# Editing a minibinder against a Wenzhouxiangella limi protein

The target is a glycosyltransferase 2-like domain-containing protein from Wenzhouxiangella limi, and the sequence used may cover just one domain. The binder is a helical minibinder of 63 residues.

Target sequence: MTGMEKASIFVSIAAFCDPFLRFTIESLFKQASVPETLVLGVVDQSAEPIGPWLAAQPFADQVRYLHIDPLHSRGVCWARHLAQTLYDDEAYFLQVDSHTWFAARCDDALRAGDRKIAGGFHRAQRHRLSEPAHRLAQVRPGQGVAVMSELRPCLSPGPGC

Starting binder: PLSAEDRKELIRIGRQYAKDNGYHGANDEMLDFILDAAEDYAERQGIPVTVDLFLEFVAMMFQ

Backbone model:
């Protein structure tokens, strides 16, 4: 079985001055069973952008990256909306926090929990449908995967980090 | 960089800190991931990796 036979996953990440951002990205690519099917949309609102580090990585061409000066940030919902504009018809849409640790084969687990709708794609969801554009996929802690955030409203106070 | 012994000690401290604060699911692999991020931050800021810095990163992960 090769990675070319599995559906693509778009991973949306909005970060605000989050020192975990590059480590979240590393964890995702390291732990996926078929990392070549991942496409990331990253909005990096930081004083020390990770762009140079990212350009040196073997997966650089799989990441659609925007840097925003954190002084120009318009909040978490704005940043997540920007990250969504980087989506380009990948089969699954996953939104994660910028401080997420992934377990082995996280992409397989996501696909196995998938719900499909006629004529479209959808992201895996756990609980809430009140914010359809910002749902997060979660894997239970203690099974080698930990997701740092619960599903949260886009209007949560503080950085979307 | 941190020695293997220093890493083990920080992970032990972080595990206890997580337990004391009700941060469930903090296994050694996750704590090692958190410590890598703290080390990178400390290097970029030109500061040492201290217990306090590491615990701030643990708390941030479980926010």

The target's site combines helical residues F20, R22, F23, T24 and S27 with loop residues P19, E48, H99, T100 and W101. The starting binder faces it with helices 2 and 3.

All complexes here are computer models, so every contact and binding outcome is a prediction rather than a measurement. Each step edits the incumbent, the best design so far, and is compared with it.

## Step 1: M61F

M61F is predicted to impair binding. In helix 3, the binder's M61 rests against target F20 and H99. With phenylalanine there, the binder cannot be placed reliably, so its new contacts are unknown. A rigid ring may fit this arrangement less easily than flexible methionine. The starting design remains the incumbent.

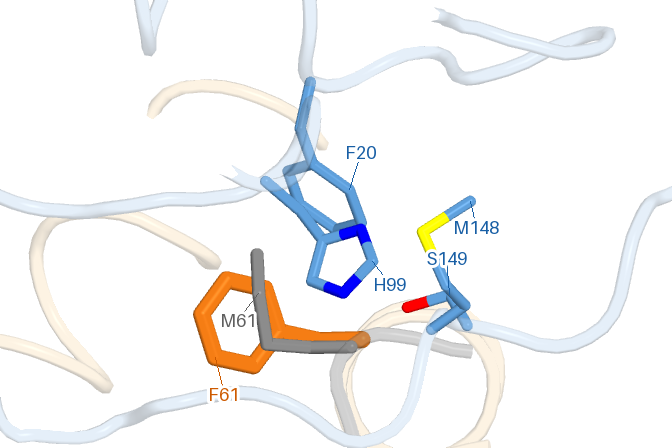
M61F near target F20 and H99, with the old side chain in gray, the new one in orange and target residues in blue. Throughout, dashed lines are the polar contacts of just the one model drawn; the text counts only contacts that most of the models share.

## Step 2: F33Y, R44Q, F62T

Together, F33Y, R44Q and F62T score far below the incumbent and are dropped. In helix 2, binder F33 nestles among target F20, F23, S27 and W101, while R44 forms a salt bridge with target E48. F62, in helix 3, has no consistent partner. The variant's placement is uncertain. Adding a hydroxyl in a largely nonpolar patch or removing the charge pair could each be costly, but the effects cannot be separated.

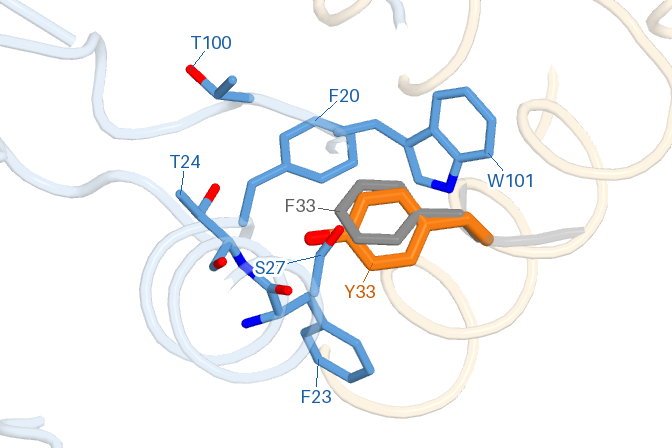
F33Y laid onto the earlier pose, among target F20, F23, S27 and W101.

## Step 3: D6E, Q45R, V49F

D6E, Q45R and V49F are predicted to destabilize the complex. Binder Q45, in helix 2, hydrogen-bonds to target E48, whereas D6 in helix 1 and V49 in a loop make no lasting contact. Arginine would seem to suit a glutamate partner, but the model finds no dependable binding position, and the old contacts do not explain the loss. The incumbent stays.

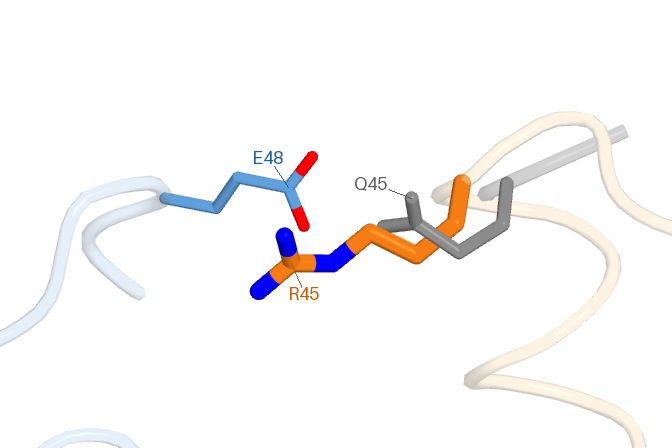
Q45R laid onto the earlier pose, beside target E48.

## Step 4: E29Y, D36S, R44Y

The combination of E29Y, D36S and R44Y is predicted to impair binding severely. All three lie in helix 2, where E29 leans on target W101, D36 lies against target F23 and R44 pairs with target E48. Tyrosine cannot form that salt bridge, and serine offers F23 less surface. Either could contribute, though the new complex is too uncertain to tell. None is kept.

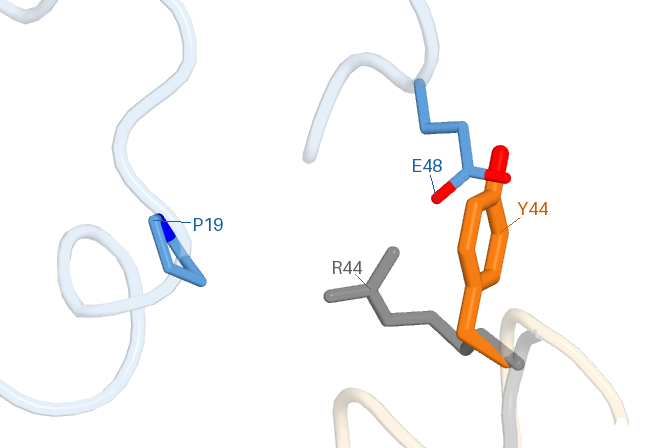
R44Y laid onto the earlier pose, with target P19 and E48.

## Step 5: F33W, I34M, F62L

With F33W, I34M and F62L, the design scores far below the incumbent, which stands. Binder F33 occupies the aromatic patch, its neighbor I34 touches target F20, and F62 is outside the regular contacts. All three replacements are hydrophobic, yet no convincing binding mode emerges. Shape may be the difficulty, since tryptophan needs more room and methionine lacks isoleucine's branching, but no edit is tested alone.

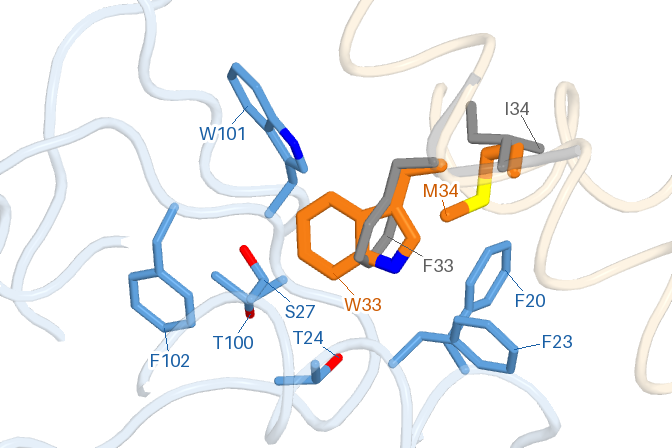
F33W and I34M laid onto the earlier pose, near target F20, F23 and W101.

## Step 6: D36L, Q45R, M61L

D36L, Q45R and M61L are predicted to destabilize the complex greatly and are discarded. The original residues meet target F23, E48 and the F20/H99 pair, respectively. Each replacement looks chemically reasonable for its partner, but the binder loses its well-defined position. The contacts offer no clear cause.

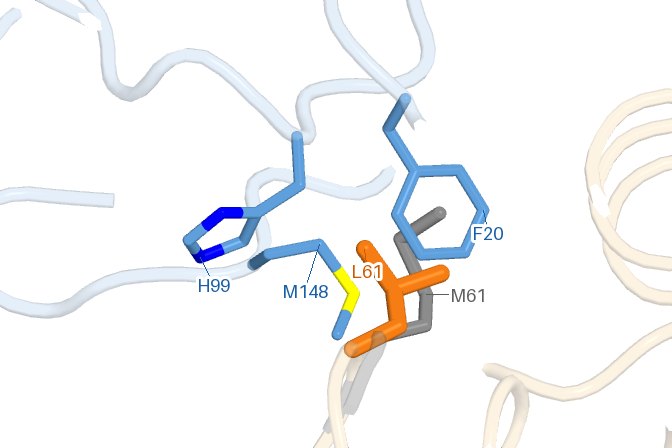
M61L laid onto the earlier pose, near target F20 and H99.

## Step 7: E29Q, D40N, F57N

A large predicted impairment of binding follows E29Q, D40N and F57N. Binder E29 touches target W101, and D40 forms a salt bridge with target R22 while lying against F23. In helix 3, F57 covers target P19 and F20. The edits remove two negative charges and swap a hydrophobic ring for a small amide, plausibly costing both charge pairing and nonpolar burial. The resulting pose is unreliable, and the incumbent is retained.

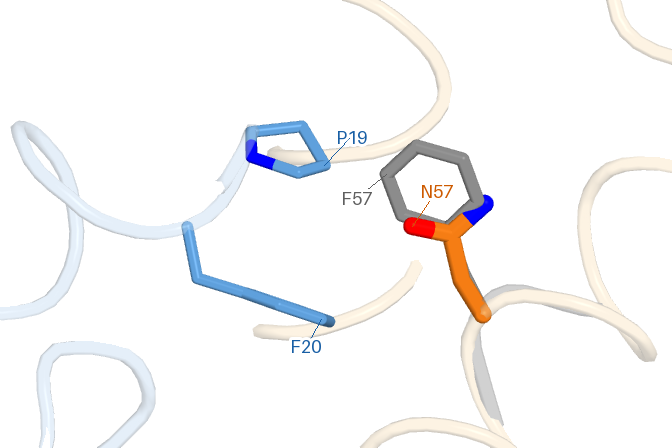
F57N laid onto the earlier pose, beside target P19 and F20.

## Step 8: Y41L

Y41L scores below the incumbent and is set aside. Binder Y41, in helix 2, only grazes target P19, yet with leucine the model is unsure where the binder sits. So light a contact hardly explains the result. The aromatic ring might also support the binder's own fold.

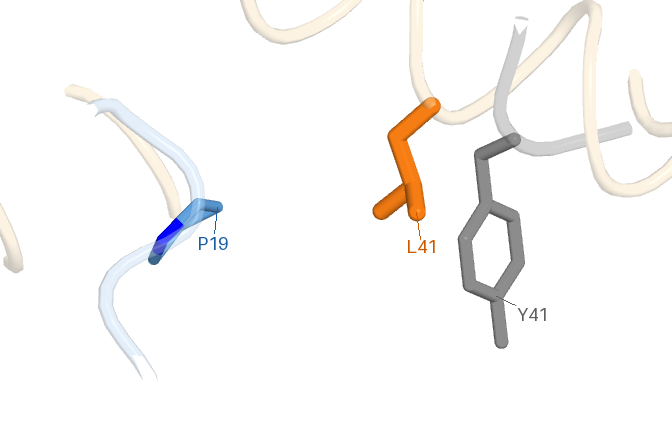
Y41L beside target P19.

## Step 9: A37P

A37P is predicted to leave binding about unchanged. Proline touches target F20 and F23, as alanine does from this spot in helix 2. The binder shifts, however, and its F33 loses target S27, F57 loses P19 and M60 loses F20. Proline adds nonpolar surface but tends to bend helices, so a local benefit may be offset elsewhere. The starting design is still the incumbent.

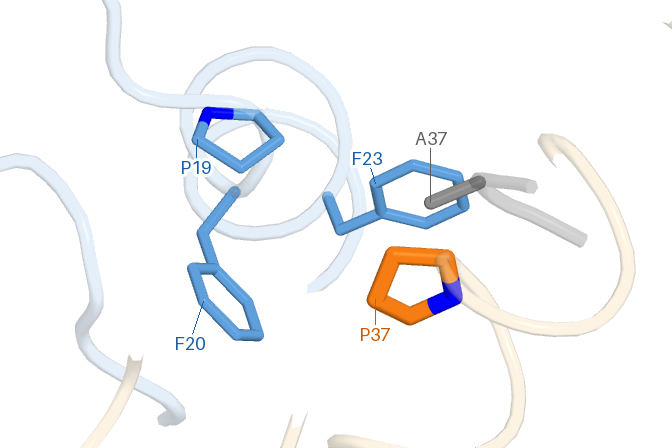
A37P with target P19, F20 and F23.

## Step 10: D40N

On its own, D40N is predicted to destabilize the complex sharply. Asparagine is about the size of aspartate but lacks the charge for a salt bridge with target R22, and the binder no longer docks with any certainty. This suggests that the charge at position 40 is an anchor, and its removal could be enough to account for step 7. D40 stays.

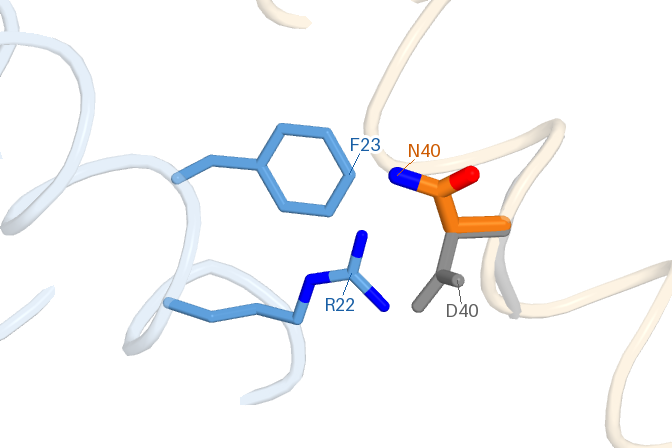
D40N laid onto the earlier pose, beside target R22 and F23.

## Step 11: M30L, Y41W, Q45R

M30L, Y41W and Q45R together are predicted to improve binding. All are in helix 2, and the binder settles into an adjusted position. L30 keeps methionine's contact with target W101. The larger ring of W41 lies against target P19, which tyrosine only brushed. R45 turns the hydrogen bond with target E48 into a salt bridge.

Fuller nonpolar contact and charge pairing are both plausible contributors, but the credit belongs to the set. Q45R also appears in steps 3 and 6, so its companions evidently matter. All three edits carry forward in the new incumbent.

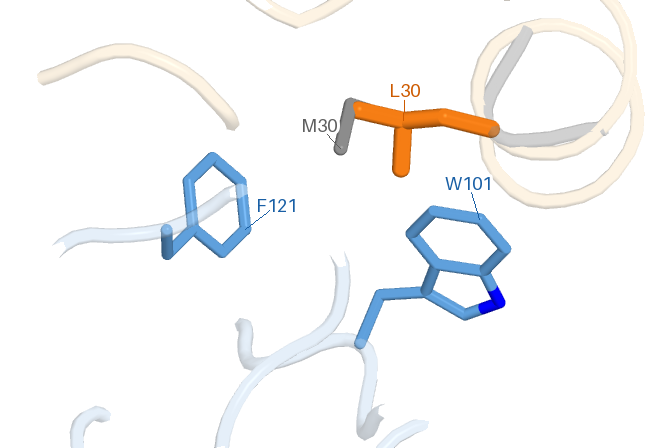
M30L near target W101 and F121, with the old binder laid onto the new pose.

## Step 12: A37P

Made on the new incumbent, A37P is predicted to stabilize the complex. Position 37 still contacts target F20 and F23. The binder moves and W41 loses target P19, but the contacts lost in step 9 are not lost here. The edited helix may accommodate proline better, letting its ring sit against the two phenylalanines at less cost. P37 joins the incumbent.

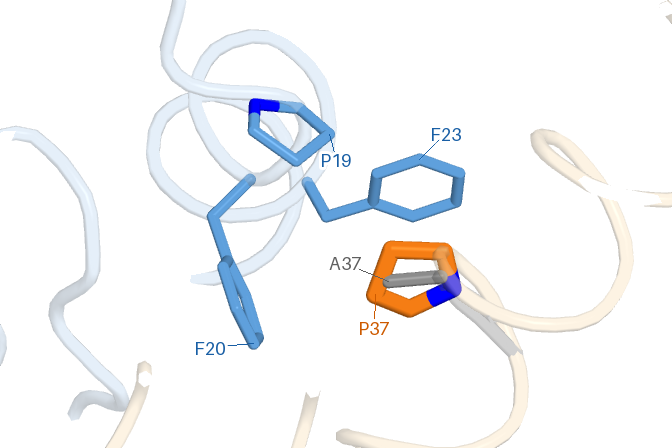
A37P with target P19, F20 and F23, with the old binder laid onto the new pose.

## Step 13: F62N

F62N scores level with the incumbent. Binder F62 has no regular partner, whereas N62 reaches target F121 in a shifted pose. Binder A18 and Y23 also meet F121, and binder H24 makes a backbone-to-backbone hydrogen bond with target H122. Binder R44 no longer sits close to the like-charged target R22. These apparent gains bring no net benefit, so the edit is not adopted.

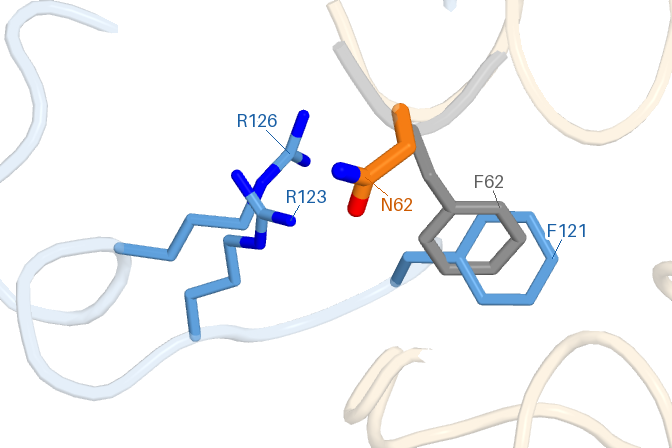
F62N near target F121, R123 and R126, with the old binder laid onto the new pose.

## Step 14: F62V

No real change in binding is predicted for F62V. Neither phenylalanine nor valine engages the target consistently, although a shift lets binder R44 form a salt bridge with target E48. Together with step 13, this suggests that position 62 contributes little. The incumbent keeps F62.

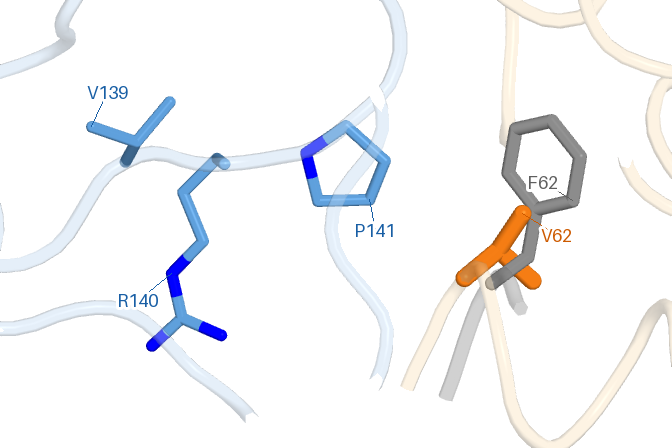
F62V with target V139, R140 and P141.

## Step 15: M60A

M60A is predicted to impair binding greatly. From helix 3, methionine spans target P19 and F20, while alanine only skims F20. The binder repositions and its R44 gains a salt bridge with target E48, but that apparently cannot replace the lost hydrophobic cover. M60 is retained.

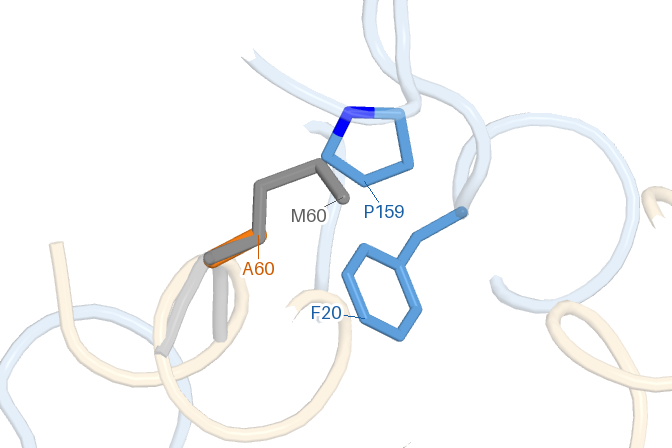
M60A near target F20 and P159, with the old binder laid onto the new pose.

## Step 16: F33P

F33P scores far below the incumbent and is rejected. It removes the ring that meets target F20, F23, S27 and W101, and the model cannot settle on a pose. Proline may also distort helix 2. Unlike at position 37, it replaces a large side chain whose space it cannot fill.

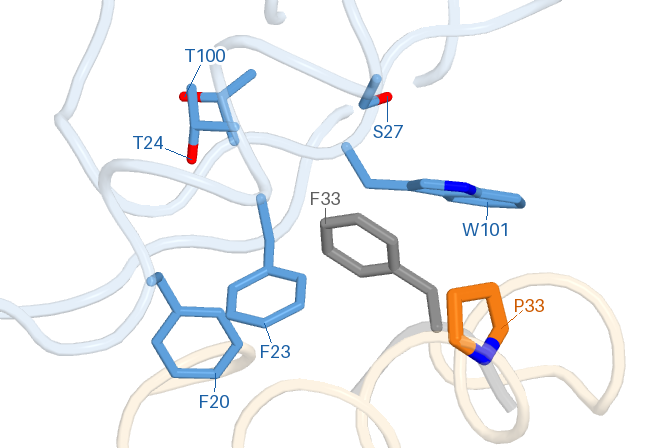
F33P laid onto the earlier pose, among target F20, F23, S27 and W101.

## Step 17: Q63Y

With Q63Y, predicted binding stays much the same. The binder's terminal glutamine has no stable contact, and tyrosine makes only glancing ones with target H99 and V147. A shift also separates binder R44 from target R22. The new ring probably buries too little surface to matter, and the incumbent is unchanged.

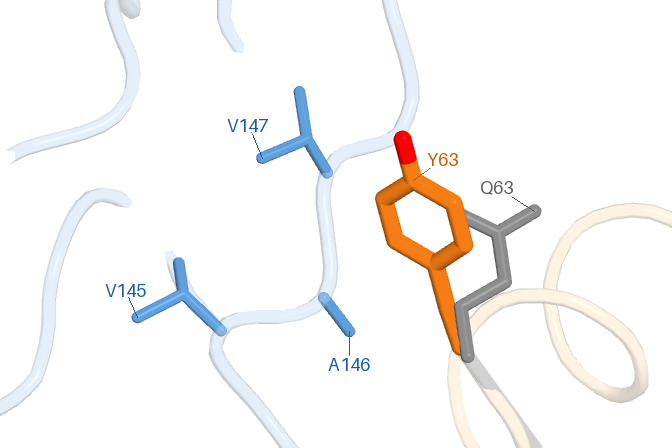
Q63Y near target V145, A146 and V147, with the old binder laid onto the new pose.

## Step 18: M61F

On this incumbent, M61F is predicted to improve binding. Binder M61 now touches target F20, H99, T100 and W101. After a shift in pose, F61 keeps F20, H99 and W101 and gives up T100, placing its ring among aromatic partners. In step 1, where the same edit scores below the start, methionine does not reach T100 or W101. The intervening edits may have moved this position to where a ring fits. F61 is kept.

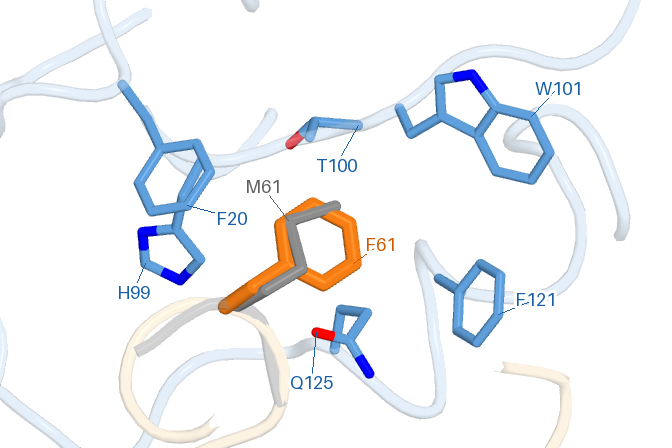
M61F among target F20, H99, T100 and W101, with the old binder laid onto the new pose.

## The resulting design

The best design carries M30L, A37P, Y41W, Q45R and M61F. It scores far above the start, and its interface is modeled with confidence.

Final binder: PLSAEDRKELIRIGRQYAKDNGYHGANDELLDFILDPAEDWAERRGIPVTVDLFLEFVAMFFQ

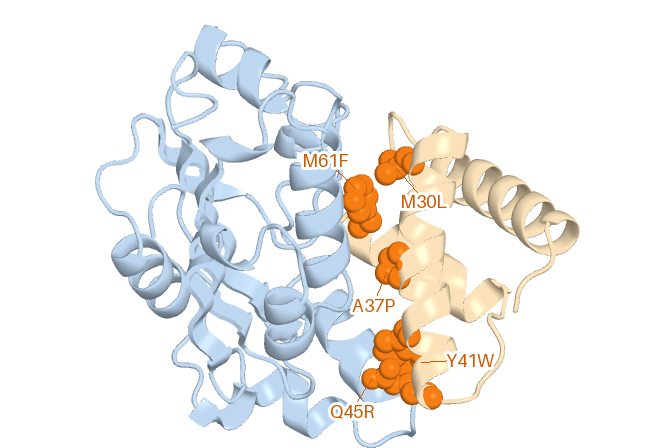
The final complex, with the target in pale blue, the binder in pale orange and side chains that differ from the start as orange spheres.

## What this target wants from a binder

The predictions favor hydrophobic cover over target P19, F20, F23 and W101. Binder F33 is central, and every variant replacing it scores far lower, although only proline is tested alone. M60 supplies a long nonpolar side chain over P19 and F20, alongside F57. L30 and E29 meet W101, I34 meets F20, and D36 meets F23.

Beside this patch, the models favor complementary charges. The clearest case is a negative side chain at binder position 40, facing target R22. Binder R45 pairs with target E48, though its benefit is never isolated, and neither is that of L30 or W41.

Compact P37 against target F20 and F23, and aromatic F61 against F20, H99 and W101, are favored only once other edits are in place. An edit is therefore worth retesting after the pose changes.

The predictions argue against neutralizing D40, trimming M60 to alanine, putting proline at 33 or replacing the ring at 41 with leucine. Extra peripheral contacts from edits at positions 62 and 63 bring no predicted gain.